# Design review: a minibinder against Gloeobacter Glr2124

The site on Glr2124, a protein from Gloeobacter, posed a problem of mixed chemistry. Aromatic and aliphatic side chains lay among arginine, lysine and aspartate, so a binder had to cover nonpolar surface while accommodating charges that are costly to remove from water. The starting point was a helical minibinder of 71 residues. All structures and changes in binding described here were computed rather than measured.

Target sequence: MGKHADGGAMSELREQLQQMVDEAQWPDLTIHALNGRVIMVSRALKLVEVGEALVGDDTARFTVWLERGMLYKPTEAEIHERNRTAHRYEALIVRPFVLVHDHGLESAVL

Starting binder: MTPEEARAALERYGGMNAWYRRSGLSPGERPSAALRPEYDAELRRLGFADEADYERDVDEFLDYLEEKAAQ

Computed backbone of the complex, before any changes:
């Protein structure tokens, strides 16, 4: 505990965003997705990381992720198909967007 | 929307999130009715005529995102 400087304002933002990440079921996300506000996020990224870029106006990082296909808007067909799967999701709301991780079927079934 | 316009849009969305932070709002929170005049003023300062214009801009940005994903 005898370390130097504390994280200050950035620690506060990161903590706030981490507390806002929550488990979600796709039916709960459907209204946001049909309104075009959902961004699917690659599992190579943390939701907090993308949220920090949006809050901090880090256009450069966001653009790189977009160009690499790590962020995308689900199609209407995908939205309806996902209502039929029992995947685990996490979501983080950073207006105007809802950032979503698809964790798949991590638990064994049967 | 062009790549240049998309980058400008992201900057304006970031500006709104900075306003949320200054106003004591979390990034996911919708402003209360009491904050509506300041919210509308900030939208105008960032270059949106009103909230409807902002929402159209967001729709265009997300269409751009969909188009990029299709490439």
């Amino acid at each position: 505990m005898g370390k130097h400087a504390d994280g200050g304002a950035m620690s506060e933002l990161r903590e706030q965003l981490q507390q806002m990440v929550d488990e979600a079921q796709w039916p709960d996300l459907t209204i946001h997705a049909l309104n075009g506000r959902v961004i699917m996020v690659s599992r190579a990224l943390k939701l907090v990381e993308v949220g920090e870029a949006l809050v901090g106006d880090d256009t450069a990082r966001f653009t790189v992720w977009l160009e690499r296909g790590m962020l995308y808007k689900p199609t209407e067909a995908e939205i309806h198909e996902r209502n039929r799967t029992a995947h685990r999701y996490e979501a983080l709301i950073v207006r105007p967007f809802v950032l979503v991780h698809d964790h798949g079927l991590e638990s064994a079934v049967l | 929307m062009t790549p240049e316009e998309a980058r400008a849009a992201l900057e304006r969305y970031g500006g709104m999130n900075a306003w949320y932070r200054r106003s004591g709002l979390s990034p996911g929170e919708r402003p209360s009715a009491a904050l509506r005049p300041e919210y509308d003023a900030e939208l105008r300062r960032l270059g949106f005529a009103d909230e409807a214009d902002y929402e159209r801009d967001v729709d265009e940005f997300l269409d751009y995102l969909e188009e990029k994903a299709a490439q």

Each mutant was made from the baseline, the best binder at that point, and compared with it. Mutations always refer to the binder.

## 1. R21M+V58A

Binder R21 grazed target A9, L13 and V55, while binder V58 rested against target R37 and P96. The variant behaved as a compromised binder in the prediction and was dropped.

M21 settled against target A9 and L13, but A58 exchanged target R37 for F97, and binder P27 lost its backbone hydrogen bond to target R95 and its packing with M20 and V94. These losses may have outweighed new polar contacts to target R95.

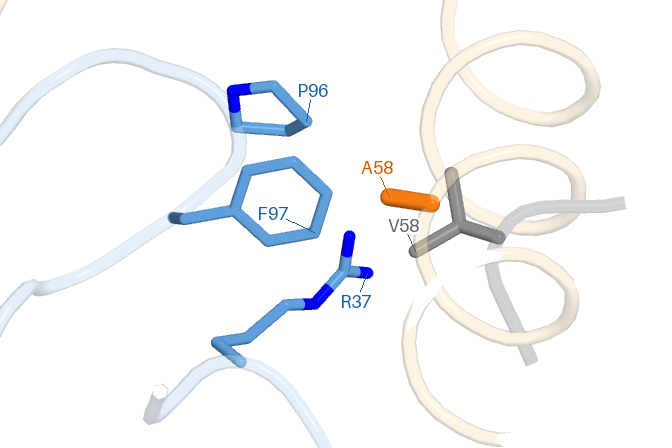
V58A is shown with target R37, P96 and F97, with the old side chain gray, the new one orange and target residues blue. Throughout, dashed lines are the polar contacts of just the one model drawn; the description keeps to bonds found in a majority of the models.

## 2. R7K+E11N+G14W

In the binder's first helix, R7 brushed target T59 and T63, E11 lay against target D57, and G14 just reached target L54, V55 and D57. It seemed from the modelling that this variant bound far less strongly than the baseline, which stayed.

The mutant could not be placed reliably on the target. Tryptophan may have been too bulky for the space beside glycine, although its effect was not isolated.

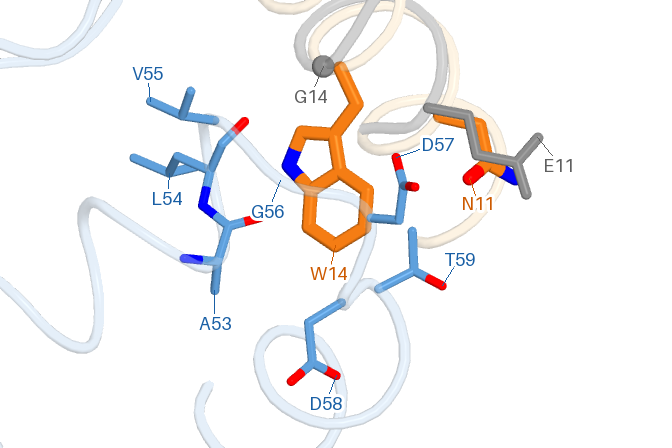
G14W and E11N are shown with the target stretch from A53 to T59.

## 3. G14K+D59T

Binder G14 lay at the edge of target L54, V55 and D57, and binder D59 formed a salt bridge with target R37. Introduced into the baseline, the pair produced a large loss in predicted binding and was discarded.

No dependable complex emerged. Crowding by lysine and removal of the charge paired with target R37 were both plausible causes.

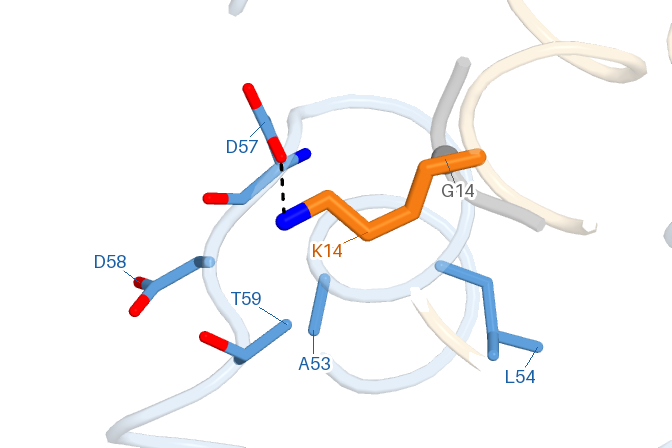
G14K is shown with target A53, L54, D57, D58 and T59.

## 4. E55A+D63E

Binder E55 made marginal contact with target R37, and binder D63 formed a salt bridge with target K73. The variant was predicted to be a poorer binder and was not kept.

A55 still grazed target R37, but E63 found no steady partner, and binder P27 lost contact with target V55. Glutamate preserved the charge at position 63, so its extra length may have misplaced the carboxylate. Removing an acid near target R37 could also have contributed.

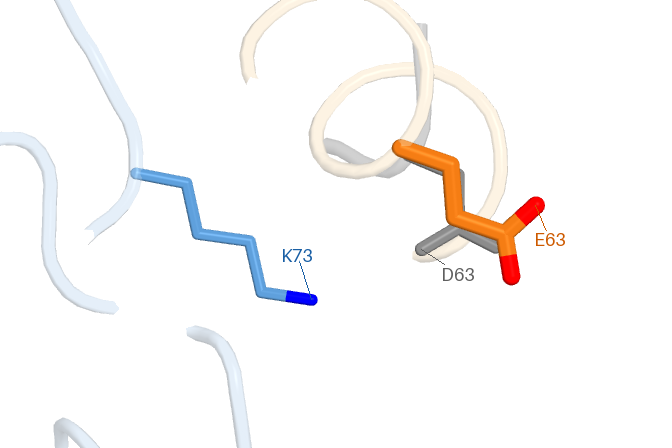
D63E is shown with target K73.

## 5. E29I+E55N+D59N

Three binder acids were replaced: E29, which skimmed target R95, E55, which skimmed target R37, and D59, which paired with that same R37. The calculations suggested much weaker binding, and the baseline stood.

The binding arrangement was too uncertain to interpret. Asparagine resembles aspartate in size but cannot form a salt bridge, and withdrawing negative charge near two target arginines was the likely cost.

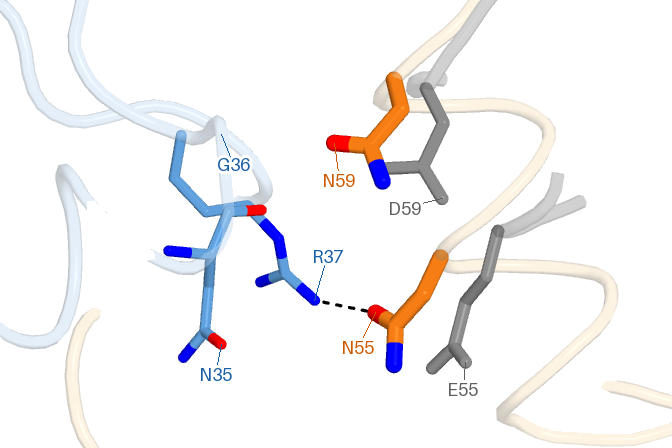
D59N and E55N are shown with target N35, G36 and R37.

## 6. Y13F+L62V

Binder Y13 leaned on target F97, while binder L62 sat among target G36, R37, I39 and F97. Together, the mutations caused a steep drop in computed binding and were set aside.

There was no trustworthy pose to inspect. Both changes looked conservative, removing a hydroxyl and a single carbon, but they may have jointly loosened the fit around target F97.

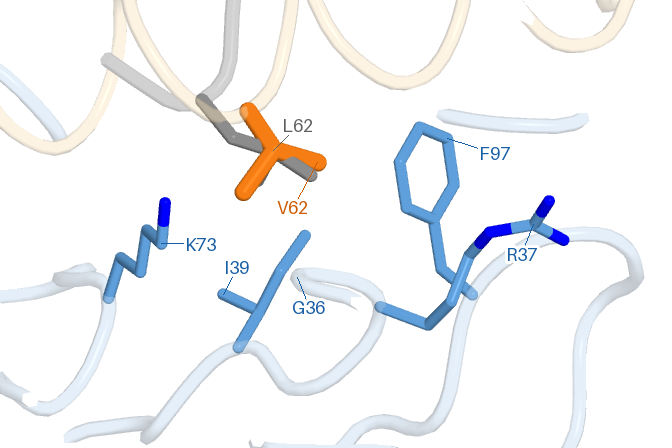
L62V is shown with target G36, R37, I39, K73 and F97.

## 7. G14A+Y20R

Binder G14 scarcely touched target L54, V55 and D57, and binder Y20 lay along target R95. The variant behaved as an improved binder in the prediction and became the baseline.

A14 packed against target D57 and binder Y13 gained target P96, although binder F61 lost target F62. R20 stayed against target R95 despite their like charges. Alanine favors helices more than glycine and may have filled a small gap, but neither mutation was tested alone.

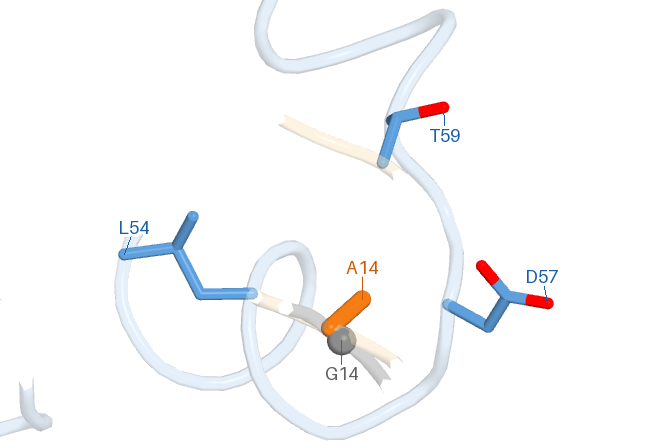
G14A is shown with target L54, D57 and T59.

## 8. G28D+L62I

In the binder's loop, G28 made a backbone hydrogen bond to target R95, while binder L62 now contacted target R37, I39, K73 and F97. Introduced into the baseline, the pair produced a gain in predicted binding and was carried forward with G14A+Y20R.

D28 kept the hydrogen bond and added packing against target M20 and I93. I62 met target G36, K73 and F97, and binder V58 also reached F97. The added packing may have compensated for the salt bridges that binder D63 and E66 lost with target K73.

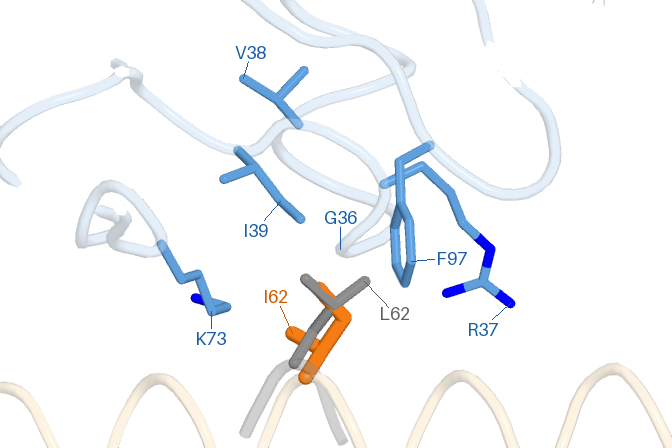
L62I is shown with target G36 through I39, K73 and F97.

## 9. R30M+R45A+E66N

Binder R30 lay against the similarly charged target R95, binder R45 had no lasting target contact, and binder E66 rested on target K73. The variant was predicted to bind about as strongly as the baseline, which was retained.

M30 and N66 kept their predecessors' packing partners, and A45 stayed out of contact. Methionine presumably relieved repulsion, but changes elsewhere were mixed: binder R21 traded target V55 for A9 and L13, while binder P27 lost target L17.

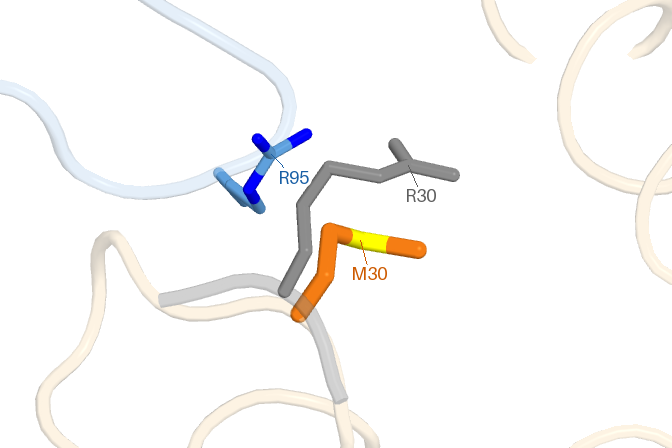
R30M is shown with target R95.

## 10. D59A+E66N

Binder D59 held its salt bridge to target R37, and binder E66 lay against target K73. The two mutations brought a large loss in modelled binding and were not adopted.

A59 had no steady target contact, and binder V58 also lost target R37. N66 remained on target K73, which regained its salt bridge with binder D63. Since E66N had been tolerated in the previous mutant, the broken bridge to target R37 was the likelier cause.

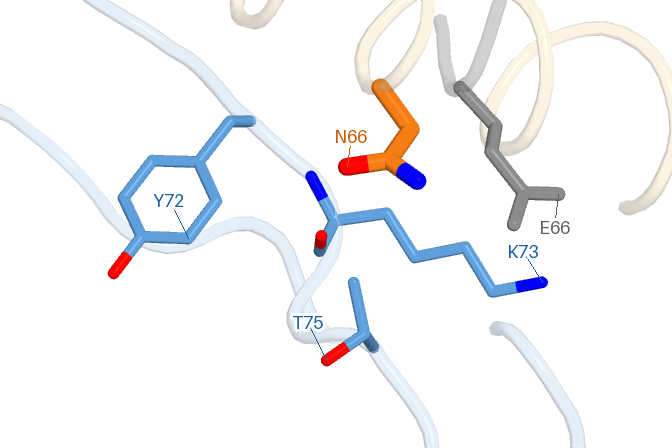
E66N is shown with target Y72, K73 and T75.

## 11. E66N+E67R

Binder E66 touched target K73, whereas binder E67 had no consistent partner on the target. The variant was computed to be a weaker binder, leaving the baseline unchanged.

N66 kept its packing and R67 made no steady contact. Binder R21 lost target V55 and binder V58 lost target F97, but both losses had also occurred in mutant 9. The contacts therefore explained little, although a more positive helix near target K73 may have been unfavorable.

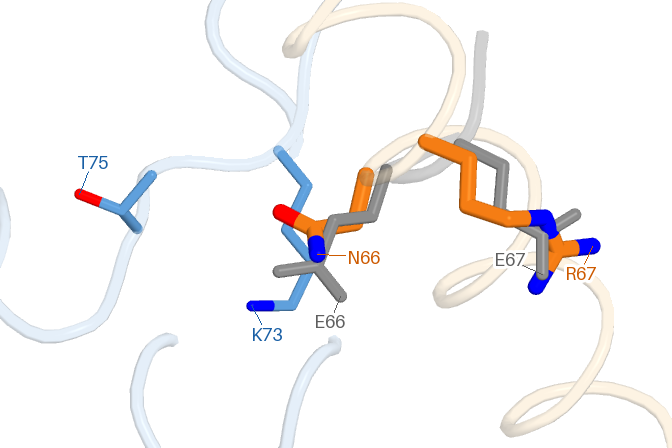
E66N and E67R are shown with target K73 and T75.

## 12. E11P+Y13F

Binder E11 sat near another acid, target D57, and binder Y13 covered target P96 and F97. By prediction, this variant bound far less strongly than the baseline, and it was dropped.

P11 only grazed target D57 and T59, F13 retained F97 but lost P96, and binder E55 lost a salt bridge it had acquired with target R37. Proline lacks the backbone hydrogen needed for helical bonding and may have distorted the first helix. Y13F also remained suspect after mutant 6.

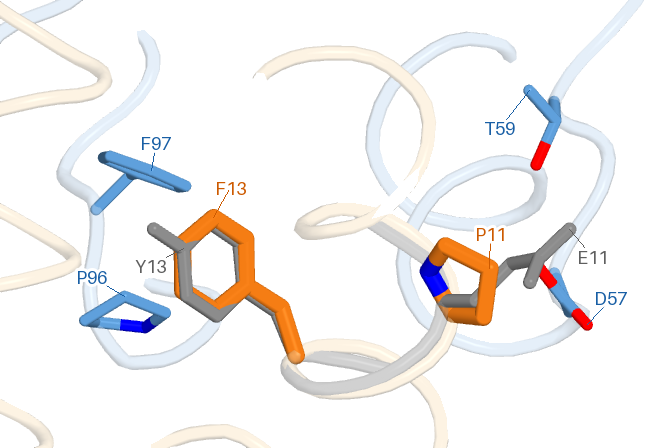
Y13F and E11P are shown with target D57, T59, P96 and F97.

## 13. Y13M+A14Y

Binder Y13 lay over target P96 and F97, while binder A14 now touched target L54 and V55 only lightly. Introduced into the baseline, these mutations reduced predicted binding and were not kept.

M13 preserved both partners, and Y14 spread across target V55, G56 and D57. The broader contact did not explain the loss, though fitting a ring at position 14 or losing one at 13 might have carried a cost.

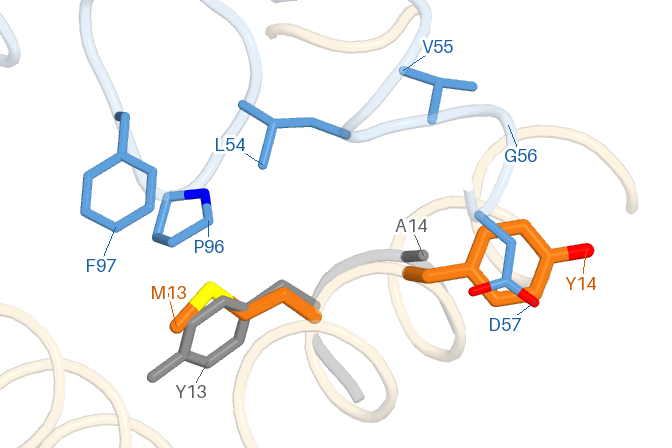
A14Y and Y13M are shown with target L54 through D57, P96 and F97.

## 14. A14L+D59E

Binder A14 brushed target L54 and V55, and binder D59 paired with target R37. The variant behaved as a severely compromised binder in the modelling and was discarded.

L14 reached target L54, D57 and T59, while binder N17 lost its packing against target V55. E59 gave up the salt bridge and merely grazed target N35. This suggested that the bridge depended on side-chain length as well as charge, although leucine may have shared responsibility.

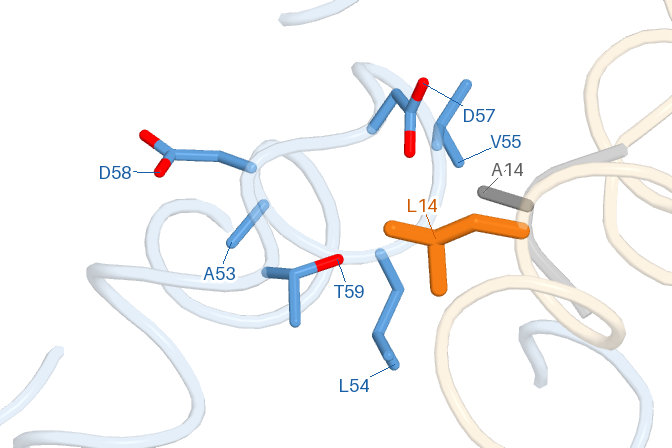
A14L is shown with target A53, L54, V55, D57, D58 and T59.

## 15. E11R+A14I

Binder E11 faced the like charge of target D57, and binder A14 skimmed target L54 and V55. It seemed from the prediction that the variant bound less strongly, so the baseline remained.

R11 rested on target T59 without forming a salt bridge to D57, and I14 met target L54 and T59. As with the other large replacements at position 14, bulk may have hindered the helix's approach.

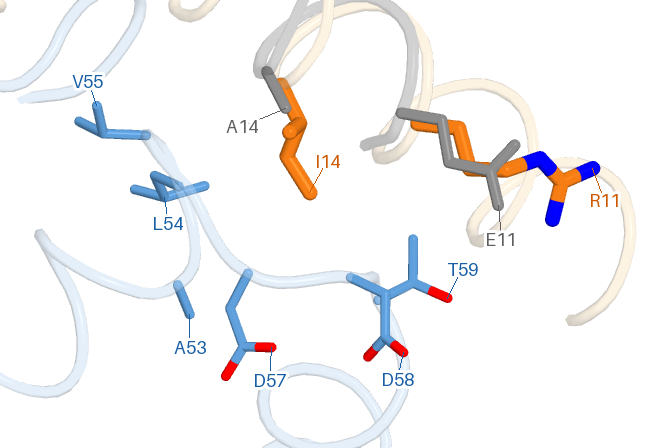
A14I and E11R are shown with target A53, L54, V55, D57, D58 and T59.

## 16. R30M+A41E+E66N

Binder R30 lay against target R95, binder A41 in the second helix had no steady target contact, and binder E66 rested on target K73. Added to the baseline, the three mutations produced a gain in predicted binding and were kept.

M30 packed against target R95 without charge repulsion, and N66 added a hydrogen bond to target K73. Mutant 9 had shared both mutations without a net gain, but carried R45A instead of A41E and lacked that bond. E41 made no steady target contact, so any benefit from it, or from retaining binder R45, was probably indirect.

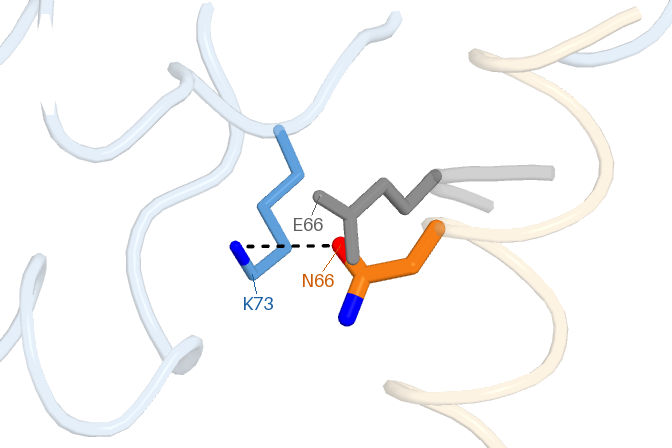
E66N is shown with target K73.

## The final design and the target's preferences

The best design overall carried G14A+Y20R+G28D+R30M+A41E+L62I+E66N and was predicted to bind far better than the starting binder.

Final binder: MTPEEARAALERYAGMNAWRRRSGLSPDEMPSAALRPEYDEELRRLGFADEADYERDVDEFIDYLNEKAAQ

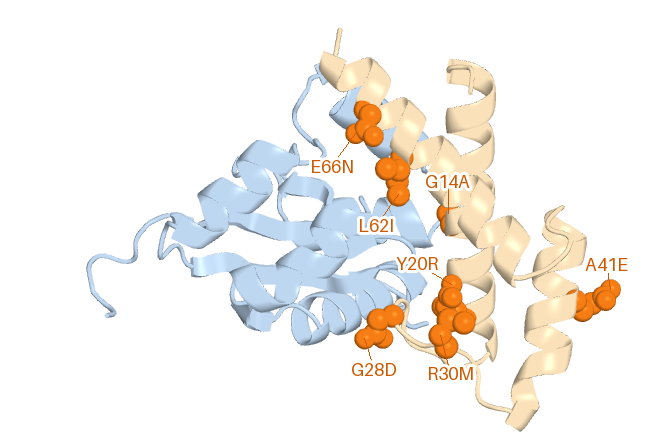
The whole final complex is shown with the target pale blue, the binder pale orange and side chains that differ from the start as orange spheres.

The predictions favored an interface shared among two binder helices and a loop, although combined mutations left each positional preference an inference. In the first helix, they favored tyrosine at 13 over target P96 and F97, and a small alanine at 14 beside target L54. Binder L10 supplied nonpolar contact with target T59 and F62, while binder N17 hydrogen-bonded to the backbone of target L54 and R95.

In the loop, the favored design used the backbones of P27 and D28 to hydrogen-bond with target R95, packed both residues against target M20, and placed an uncharged methionine at 30 along R95. In the third helix, the clearest preference was aspartate at 59 opposite target R37, supported by binder E55. Hydrophobic binder V58, F61, I62 and L65 covered the surface around target G36, P96, F97 and L66, and polar binder N66 met target K73.

The predictions argued against side chains larger than alanine at binder position 14, and against replacing binder D59, even with glutamate. Proline at 11, phenylalanine at 13 and stripping acids from the third helix also warranted caution. Extra salt bridges to target K73 did not rescue predicted binding when the one from binder D59 to target R37 was lost.